Q: The target is bacterial methylmalonyl-CoA epimerase: MLNVEHIGIAVKSLSQSVPLFEKLLNAECYKTETVESEAVNTAFFQKGETKIELLESTKAEGVISKFIEKKGEGIHHIAFAVTDIYAEMQRLKAEGFILLNEQPKKGADNKLVCFLHPKSTNSILVELCQEDGEG

The starting binder is: GDSDELIKEMQKALDKAIEVLAKINKLMAKNNGKGLTEEDKKQLNKLMQQFAQYWKQFNKIFRKIFGDDDDFDDDDDFFFFNG

Computed backbone of the complex, before any changes:
Amino acid sequence: MLNVEHIGIAVKSLSQSVPLFEKLLNAECYKTETVESEAVNTAFFQKGETKIELLESTKAEGVISKFIEKKGEGIHHIAFAVTDIYAEMQRLKAEGFILLNEQPKKGADNKLVCFLHPKSTNSILVELCQEDGEG
Amino acid sequence: GDSDELIKEMQKALDKAIEVLAKINKLMAKNNGKGLTEEDKKQLNKLMQQFAQYWKQFNKIFRKIFGDDDDFDDDDDFFFFNG
């Protein structure tokens, strides 16, 4: 793990939350993206060295919708940048962390991602993310 | 207005969370991508606990602003990805 790459924040509606976060962060949303495999629309902000991703579900049964239904809107996960996600997954598994993915999957912002179960990470959903050289 | 006051409190909680993330990044930079020492793992765990506290504060305020607090307690309920 190199550094914190981003925070993901679950929101009901980007049309409402983007203006709010532009005010909170004193920064404009610089990019949006639909990640169909995760059923989310993502809006991106930069605050200093910290990237913030707002996540809106595109489906009622999607992961973000289920999170909001149970816990409300709020921070969903923290992501750490890695250079070799397969090696890092094996290292973390050997150290007793619980992987939610057996294989990395495609995430937002051209990343390969893998999640750690919150039970092993202080009740925090942790993502590993690597730049995917394949666009 | 009252929502302006909540927005200020939300901003404060987010700023504190970001400050903890900067400390985490500084810790990680010392290792330059190498494995963490046992002492560094203890420090990372402490910083993650601090981040989780500001995370909870931020989420609580966020829920108040959007009126989502009817069904949400301050429980430490977990979230799972359903595959």

A: All structures here, and all verdicts on whether binding rises, falls or holds, are computed rather than measured.

Q: Is L14I+F51W+F81E+N82L predicted to hold the target more firmly than the start? Binder L14 touches target L25, F51 target I78, and F81 target V63 and F115; N82 grazes target V63.

A: No, less firmly, by prediction. Binder I14, W51 and L82 find hydrophobic partners, but E81 has no stable contact. Putting a charge beside nonpolar residues may outweigh those gains. The start remains the incumbent.

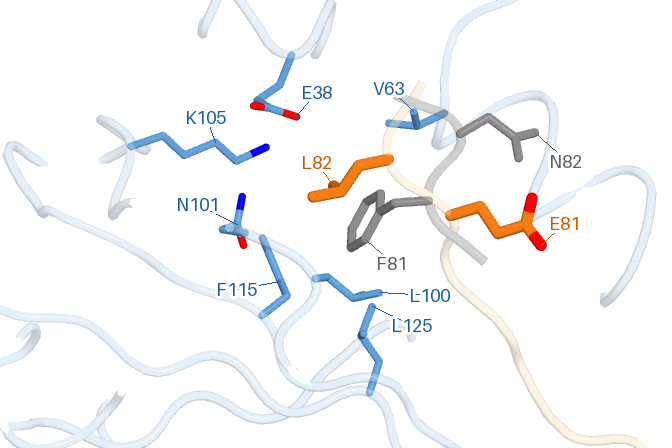
F81E+N82L near target V63, L100 and F115, with old side chains gray, new ones orange and target residues blue. Dashes in these pictures mark polar contacts in a single prediction; the discussion ignores those that don't recur across predictions.

Q: Would L21Y+M28R+F80M+N82H tighten or loosen the modelled grip? In the binder's first helix, L21 meets target V4, and M28 target M1, L2 and F80. Binder F80 and N82 touch little.

A: Loosen it sharply, the prediction says. No reliable pose emerges, so contacts cannot explain it. Bulk or charge against that nonpolar patch may be responsible.

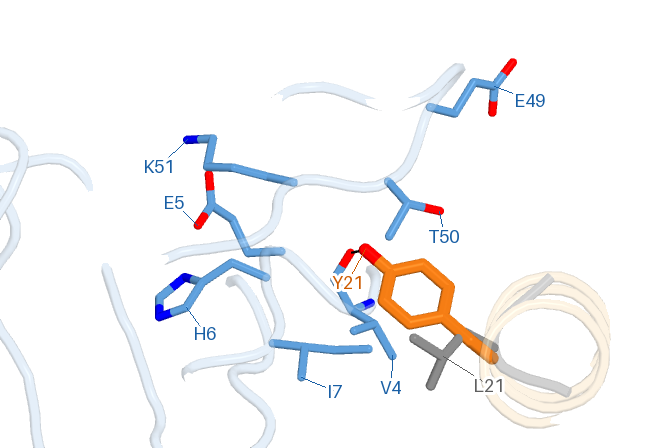
L21Y near target V4, I7 and T50.

Q: Tell me if F51W+R63L compromises predicted binding. In the second helix, F51 touches target I78, and R63 hydrogen-bonds to target K71's backbone.

A: Yes, severely in the model, which again finds no trustworthy pose. Leucine's side chain cannot make that bond and tryptophan needs more room; either could matter.

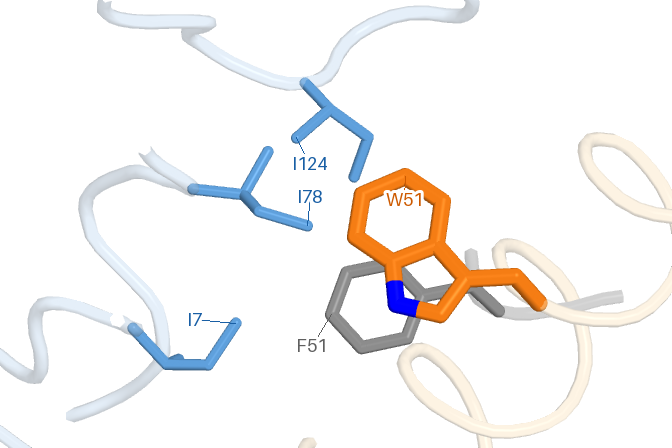
F51W near target I7, I78 and I124.

Q: Is I24M+F80Y worth it? Binder I24 rests on target V4, while binder F80, in the tail loop, has no lasting contact.

A: Probably, yes; a gain in binding is predicted. Binder M24 reaches target F80 as well as V4, and Y80 settles against target L100, F115 and L125. Both plausibly cover more hydrophobic surface. This becomes the incumbent.

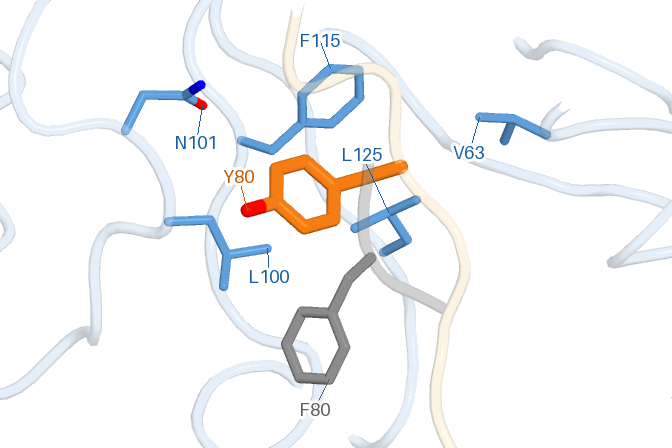
F80Y near target L100, F115 and L125, with the old binder laid onto the new pose.

Q: Is N25H+F78N+F81L+N82G predicted to bind more firmly than that incumbent? Binder N25 bonds to target V4's backbone, F78 touches target L100, H117 and P118, and F81 a patch including target V63 and F115. N82 is peripheral.

A: No, weaker binding is predicted. The pose moves, H25 bonds to the backbone of target M1 and N3, L81 goes to target L100 and L125, and N78 detaches. Losing the tail's rings may contribute.

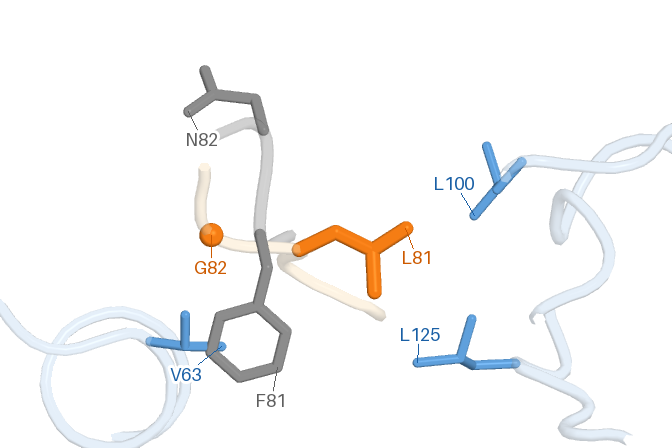
F81L+N82G near target V63, L100 and L125, with the old binder laid onto the new pose.

Q: Would Q11S+Q49K+F58W+N59F be expected to tighten or loosen things? Binder Q11 and N59 bond to the backbones of target L24 and I75 respectively, F58 touches target F21 and I75, and Q49 skims target N122.

A: Loosen them greatly, as modelled. Both bonds vanish, and binder W58 and F59 no longer touch target I75. Larger rings seem a poor substitute for that fit.

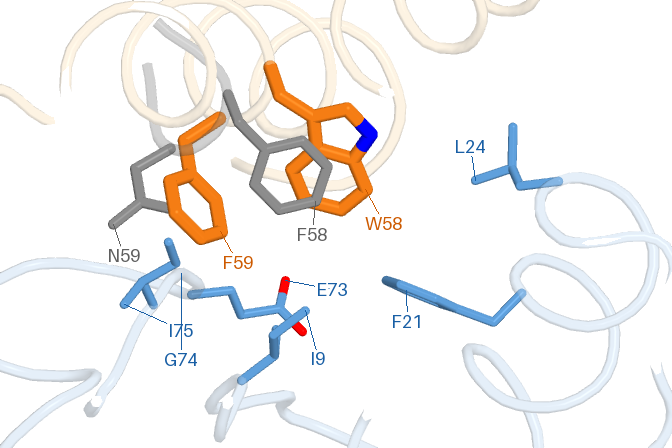
N59F+F58W near target F21, G74 and I75.

Q: Tell me if Q11D+F58I+F72H+N82Q hurts computed binding. Binder Q11 contacts target L24, F58 target F21 and I75, and F72 target K70 through G72; N82 hardly engages.

A: Yes, it is predicted to. Binder D11 gains a salt bridge with target K47 and H72 gains backbone bonds, but I58 loses target F21. The polar additions may not repay the lost packing.

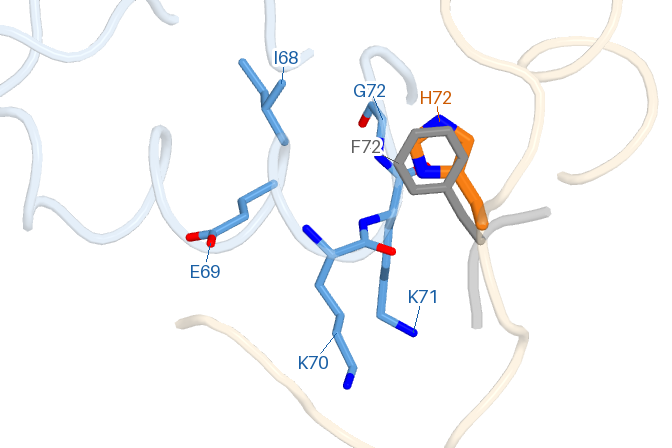
F72H beside target K70, K71 and G72.

Q: What about F51L+R63I+F81L+N82D? Binder F51 lies on target I78 and I124, R63 bonds to target K71, F81 covers target V63 and its surroundings, and N82 touches little.

A: Probably not worthwhile; binding is predicted to fall. Binder I63 forfeits the bond, L51 loses target I78, and L81 loses target V40 and V63. The cost may be shared.

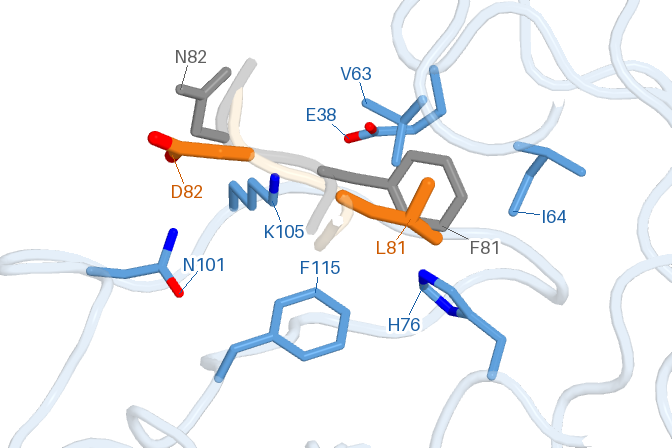
F81L+N82D near target E38, V63 and F115.

Q: Is the predicted hold firmer with I7H+A52V? Binder I7 brushes target L24, and A52 sits against target I124.

A: No, the computed hold is weaker. H7 remains marginal and V52 still touches target I124, but binder K41 loses its salt bridge with target E95. Valine's bulk may nudge the helix.

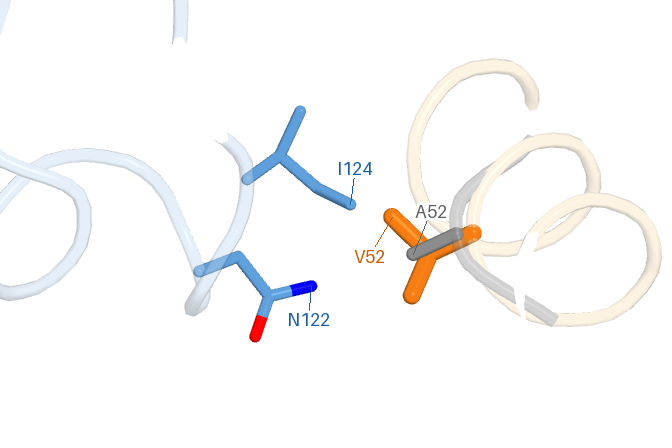
A52V beside target N122 and I124.

Q: Would F51M+N59K+D73E+F79L tighten or loosen the modelled grip? Binder F51 touches target I78 and I124, N59 bonds to target I75, D73 to target K71, and F79 lies on target K66, F67 and K70.

A: A large loosening is predicted. The pose changes, binder K59 bonds to target K71 instead, and the other replacements all touch less. As with N59F, losing the anchor on target I75 is a suspect.

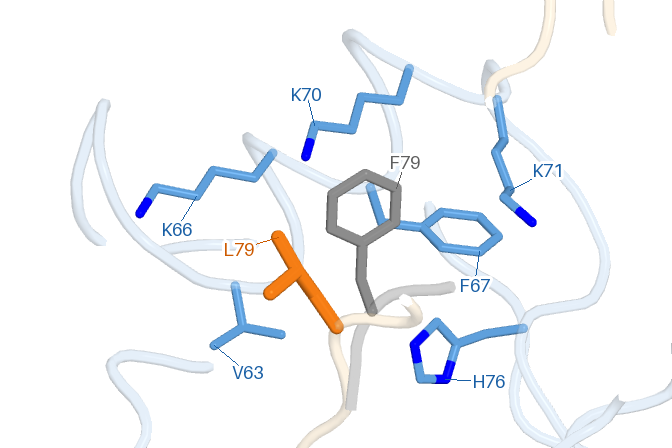
F79L near target K66, F67 and K70.

Q: Tell me if M24Q+N25S+F62L+R63M is expected to compromise binding. Binder M24 touches target V4 and F80, and F62 target V11, F21, E73 and G74; N25 and R63 bond to the target's backbone.

A: Yes, heavily, by prediction. Both bonds go, binder Q24 makes only glancing contact, and L62 keeps just target E73. Packing and polar anchoring seem to suffer together.

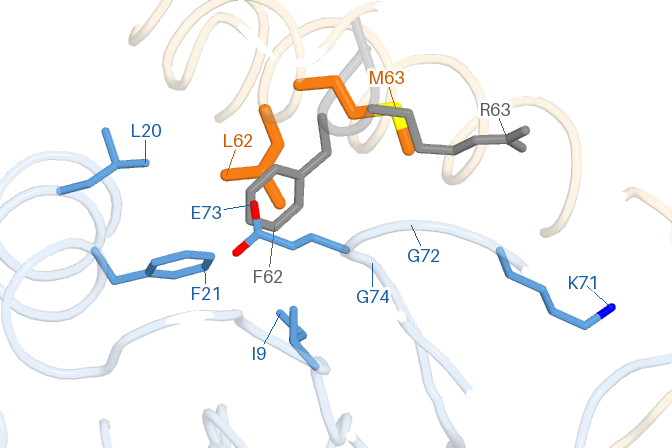
F62L+R63M near target F21, K71 and E73.

Q: Is M48F+F58Y+F66Y+D77T worth making? Binder M48 touches target F80, F58 target F21 and I75, and F66 target L20; D77 grazes target K71.

A: Probably not; a steep drop is predicted. Binder F48 moves to target I124 and Y58 loses target I75, though Y66 and T77 make contact. A rigid ring at 48 or a hydroxyl at 58 may fit these nonpolar sites badly.

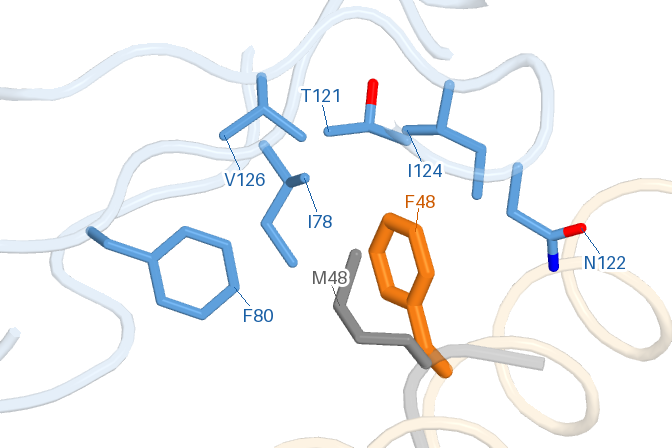
M48F near target I78, F80 and I124.

Q: Is L21F+R63G predicted to bind more firmly? Binder L21 touches target V4, and R63 holds target K71 and G72.

A: No, far less firmly in the model. Binder F21 reaches further, to target H6, I7, T50 and I78, while G63 loses contact. Glycine also destabilizes helices, so that trade may be costly, although crowding by the ring remains possible.

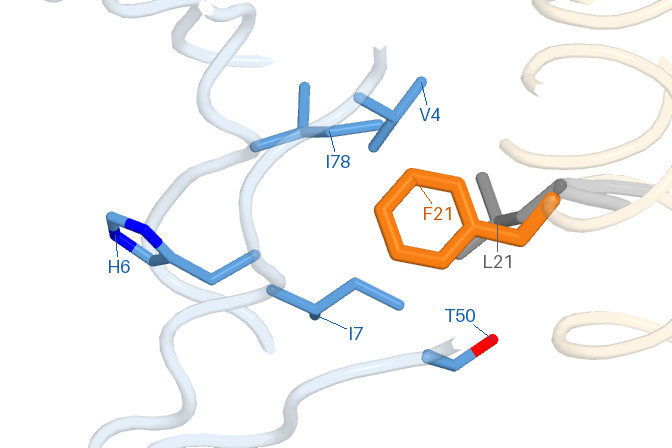
L21F among target V4, I7 and I78.

Q: Would K41Q+R63Q tighten or loosen the computed grip? Binder K41 pairs with target E95, and R63 bonds to target K71's backbone.

A: Loosen it, by prediction. Binder Q63 keeps that bond and adds one to target E73, but Q41 loses the salt bridge. Hydrogen bonding alone seems insufficient; either positive charge may matter.

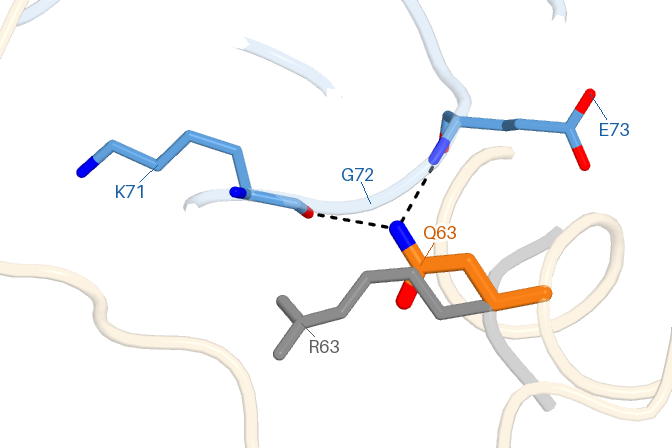
R63Q beside target K71, G72 and E73.

Q: Tell me if Q11L+F51A compromises modelled binding. Binder Q11 bonds to target L24's backbone, and F51 rests on target I78 and I124.

A: No, predicted binding is about intact. L11 still touches target L24, A51 makes little contact, and binder D4 gains a salt bridge with target K23. Neither old side chain looks essential, though compensation is possible. The incumbent stays.

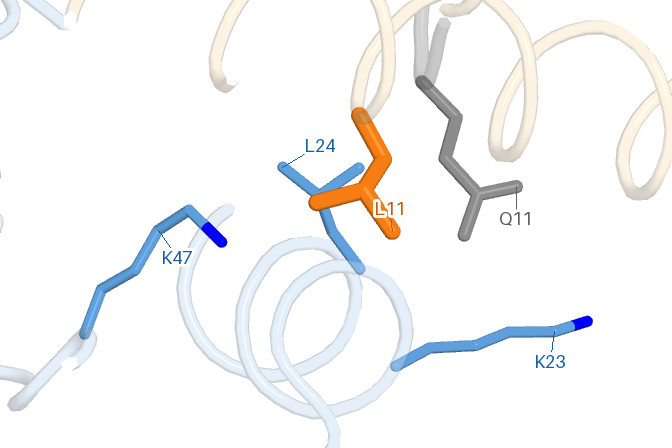
Q11L near target K23, L24 and K47.

Q: I'm considering M10E+I18V+F72L+G83Q. Binder M10 touches target L24, I18 target K47, and F72 target K70 through G72; G83 skims target K105. Worth it?

A: Probably not; binding is predicted to fall sharply. Binder L72 keeps only target K71, while E10 and V18 retain their partners. The contacts explain little, though a charge against target L24 may be unfavorable.

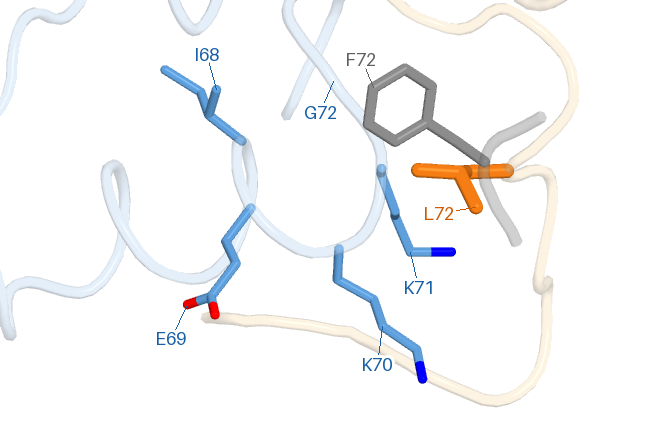
F72L beside target K70, K71 and G72.

Q: Is the target expected to be held more firmly with W55Q+F72L+D77N+F79M? Binder W55 spans target I75 through I78 and I124, F72 target K70 through G72, and F79 target K66, F67 and K70; D77 brushes target K71.

A: Yes, more firmly, as computed. Binder Q55 hydrogen-bonds to target I75's backbone, L72 keeps target K71 and G72, and N77 touches little. M79 replaces F78 on target L100, H117 and P118. The bond and rearranged tail may both help, but neither is isolated. This is the new incumbent.

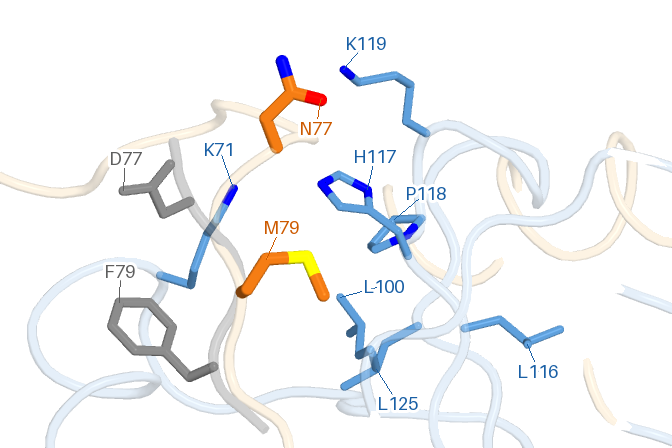
F79M+D77N near target L100, H117 and P118.

Q: Would M28L+F66N tighten or loosen that predicted grip? Binder M28 touches target L2, N3 and F80, and F66 target L20.

A: Likely neither, by prediction. Binder L28 keeps the same partners, as suits a similar hydrophobic residue, and N66 trades packing for a hydrogen bond to target E73. The incumbent stays.

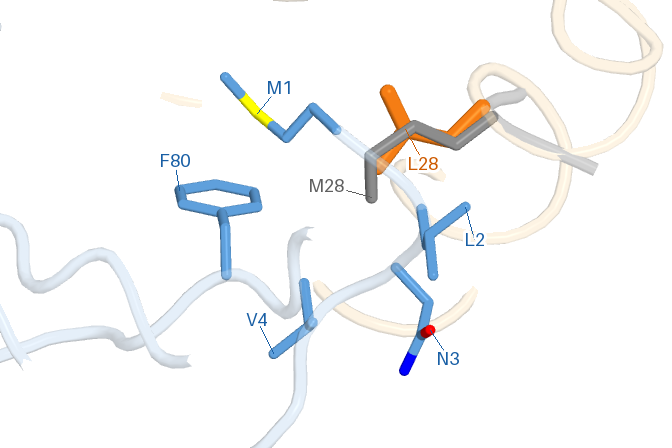
M28L near target L2, N3 and F80.

Q: Tell me if Q11M+L72F+M79F+N82G compromises predicted binding. Binder Q11 bonds to target L24, L72 touches target K71 and G72, M79 sits by target P118, and N82 now bonds to target E38.

A: Yes, the modelled binding weakens. The bonds from 11 and 82 disappear, F72 adds no partners, and F79 returns to target K66, F67 and K70. Undoing the tail's arrangement may be the cost.

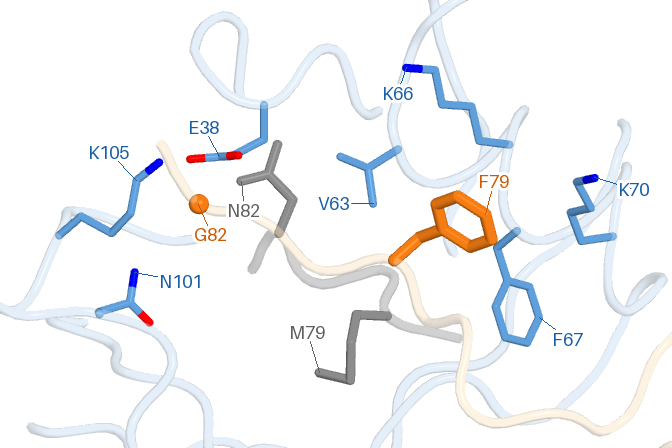
M79F+N82G near target E38, K66 and F67.

Q: Which design is best overall, and what does this target want?

A: The best predicted binder carries I24M+W55Q+F72L+D77N+F79M+F80Y: GDSDELIKEMQKALDKAIEVLAKMNKLMAKNNGKGLTEEDKKQLNKLMQQFAQYQKQFNKIFRKIFGDDDDLDDDDNFMYFNG

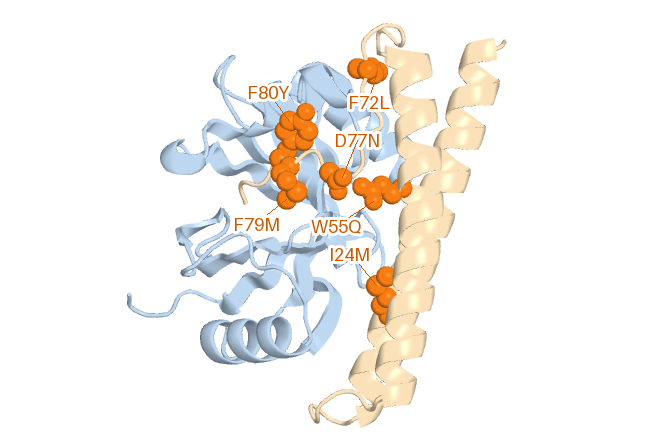
The final complex, target pale blue and binder pale orange, with side chains changed from the start as orange spheres.

A: The predictions favor moderately sized hydrophobic residues at binder 21, 24, 28 and 48, around target V4, I78 and F80, with alanine at 52 against target I124 and phenylalanines at 58 and 62 by target F21.

They also favor polar side chains that reach the target's backbone: binder N25 to target V4, Q55 and N59 to target I75, and R63 to target K71, along with K41's salt bridge to target E95. In the tail, binder M79 and F81 cover the patch around target L100, while Y80 ends up against target K66 and F67. Binder 11, 51 and 66 look more tolerant.

Candidates fare worse in the predictions when they put charges on nonpolar patches, enlarge residues 21, 52 or 58, or replace N59, R63 or F81. Since the mutations come in groups, each of these preferences is an inference.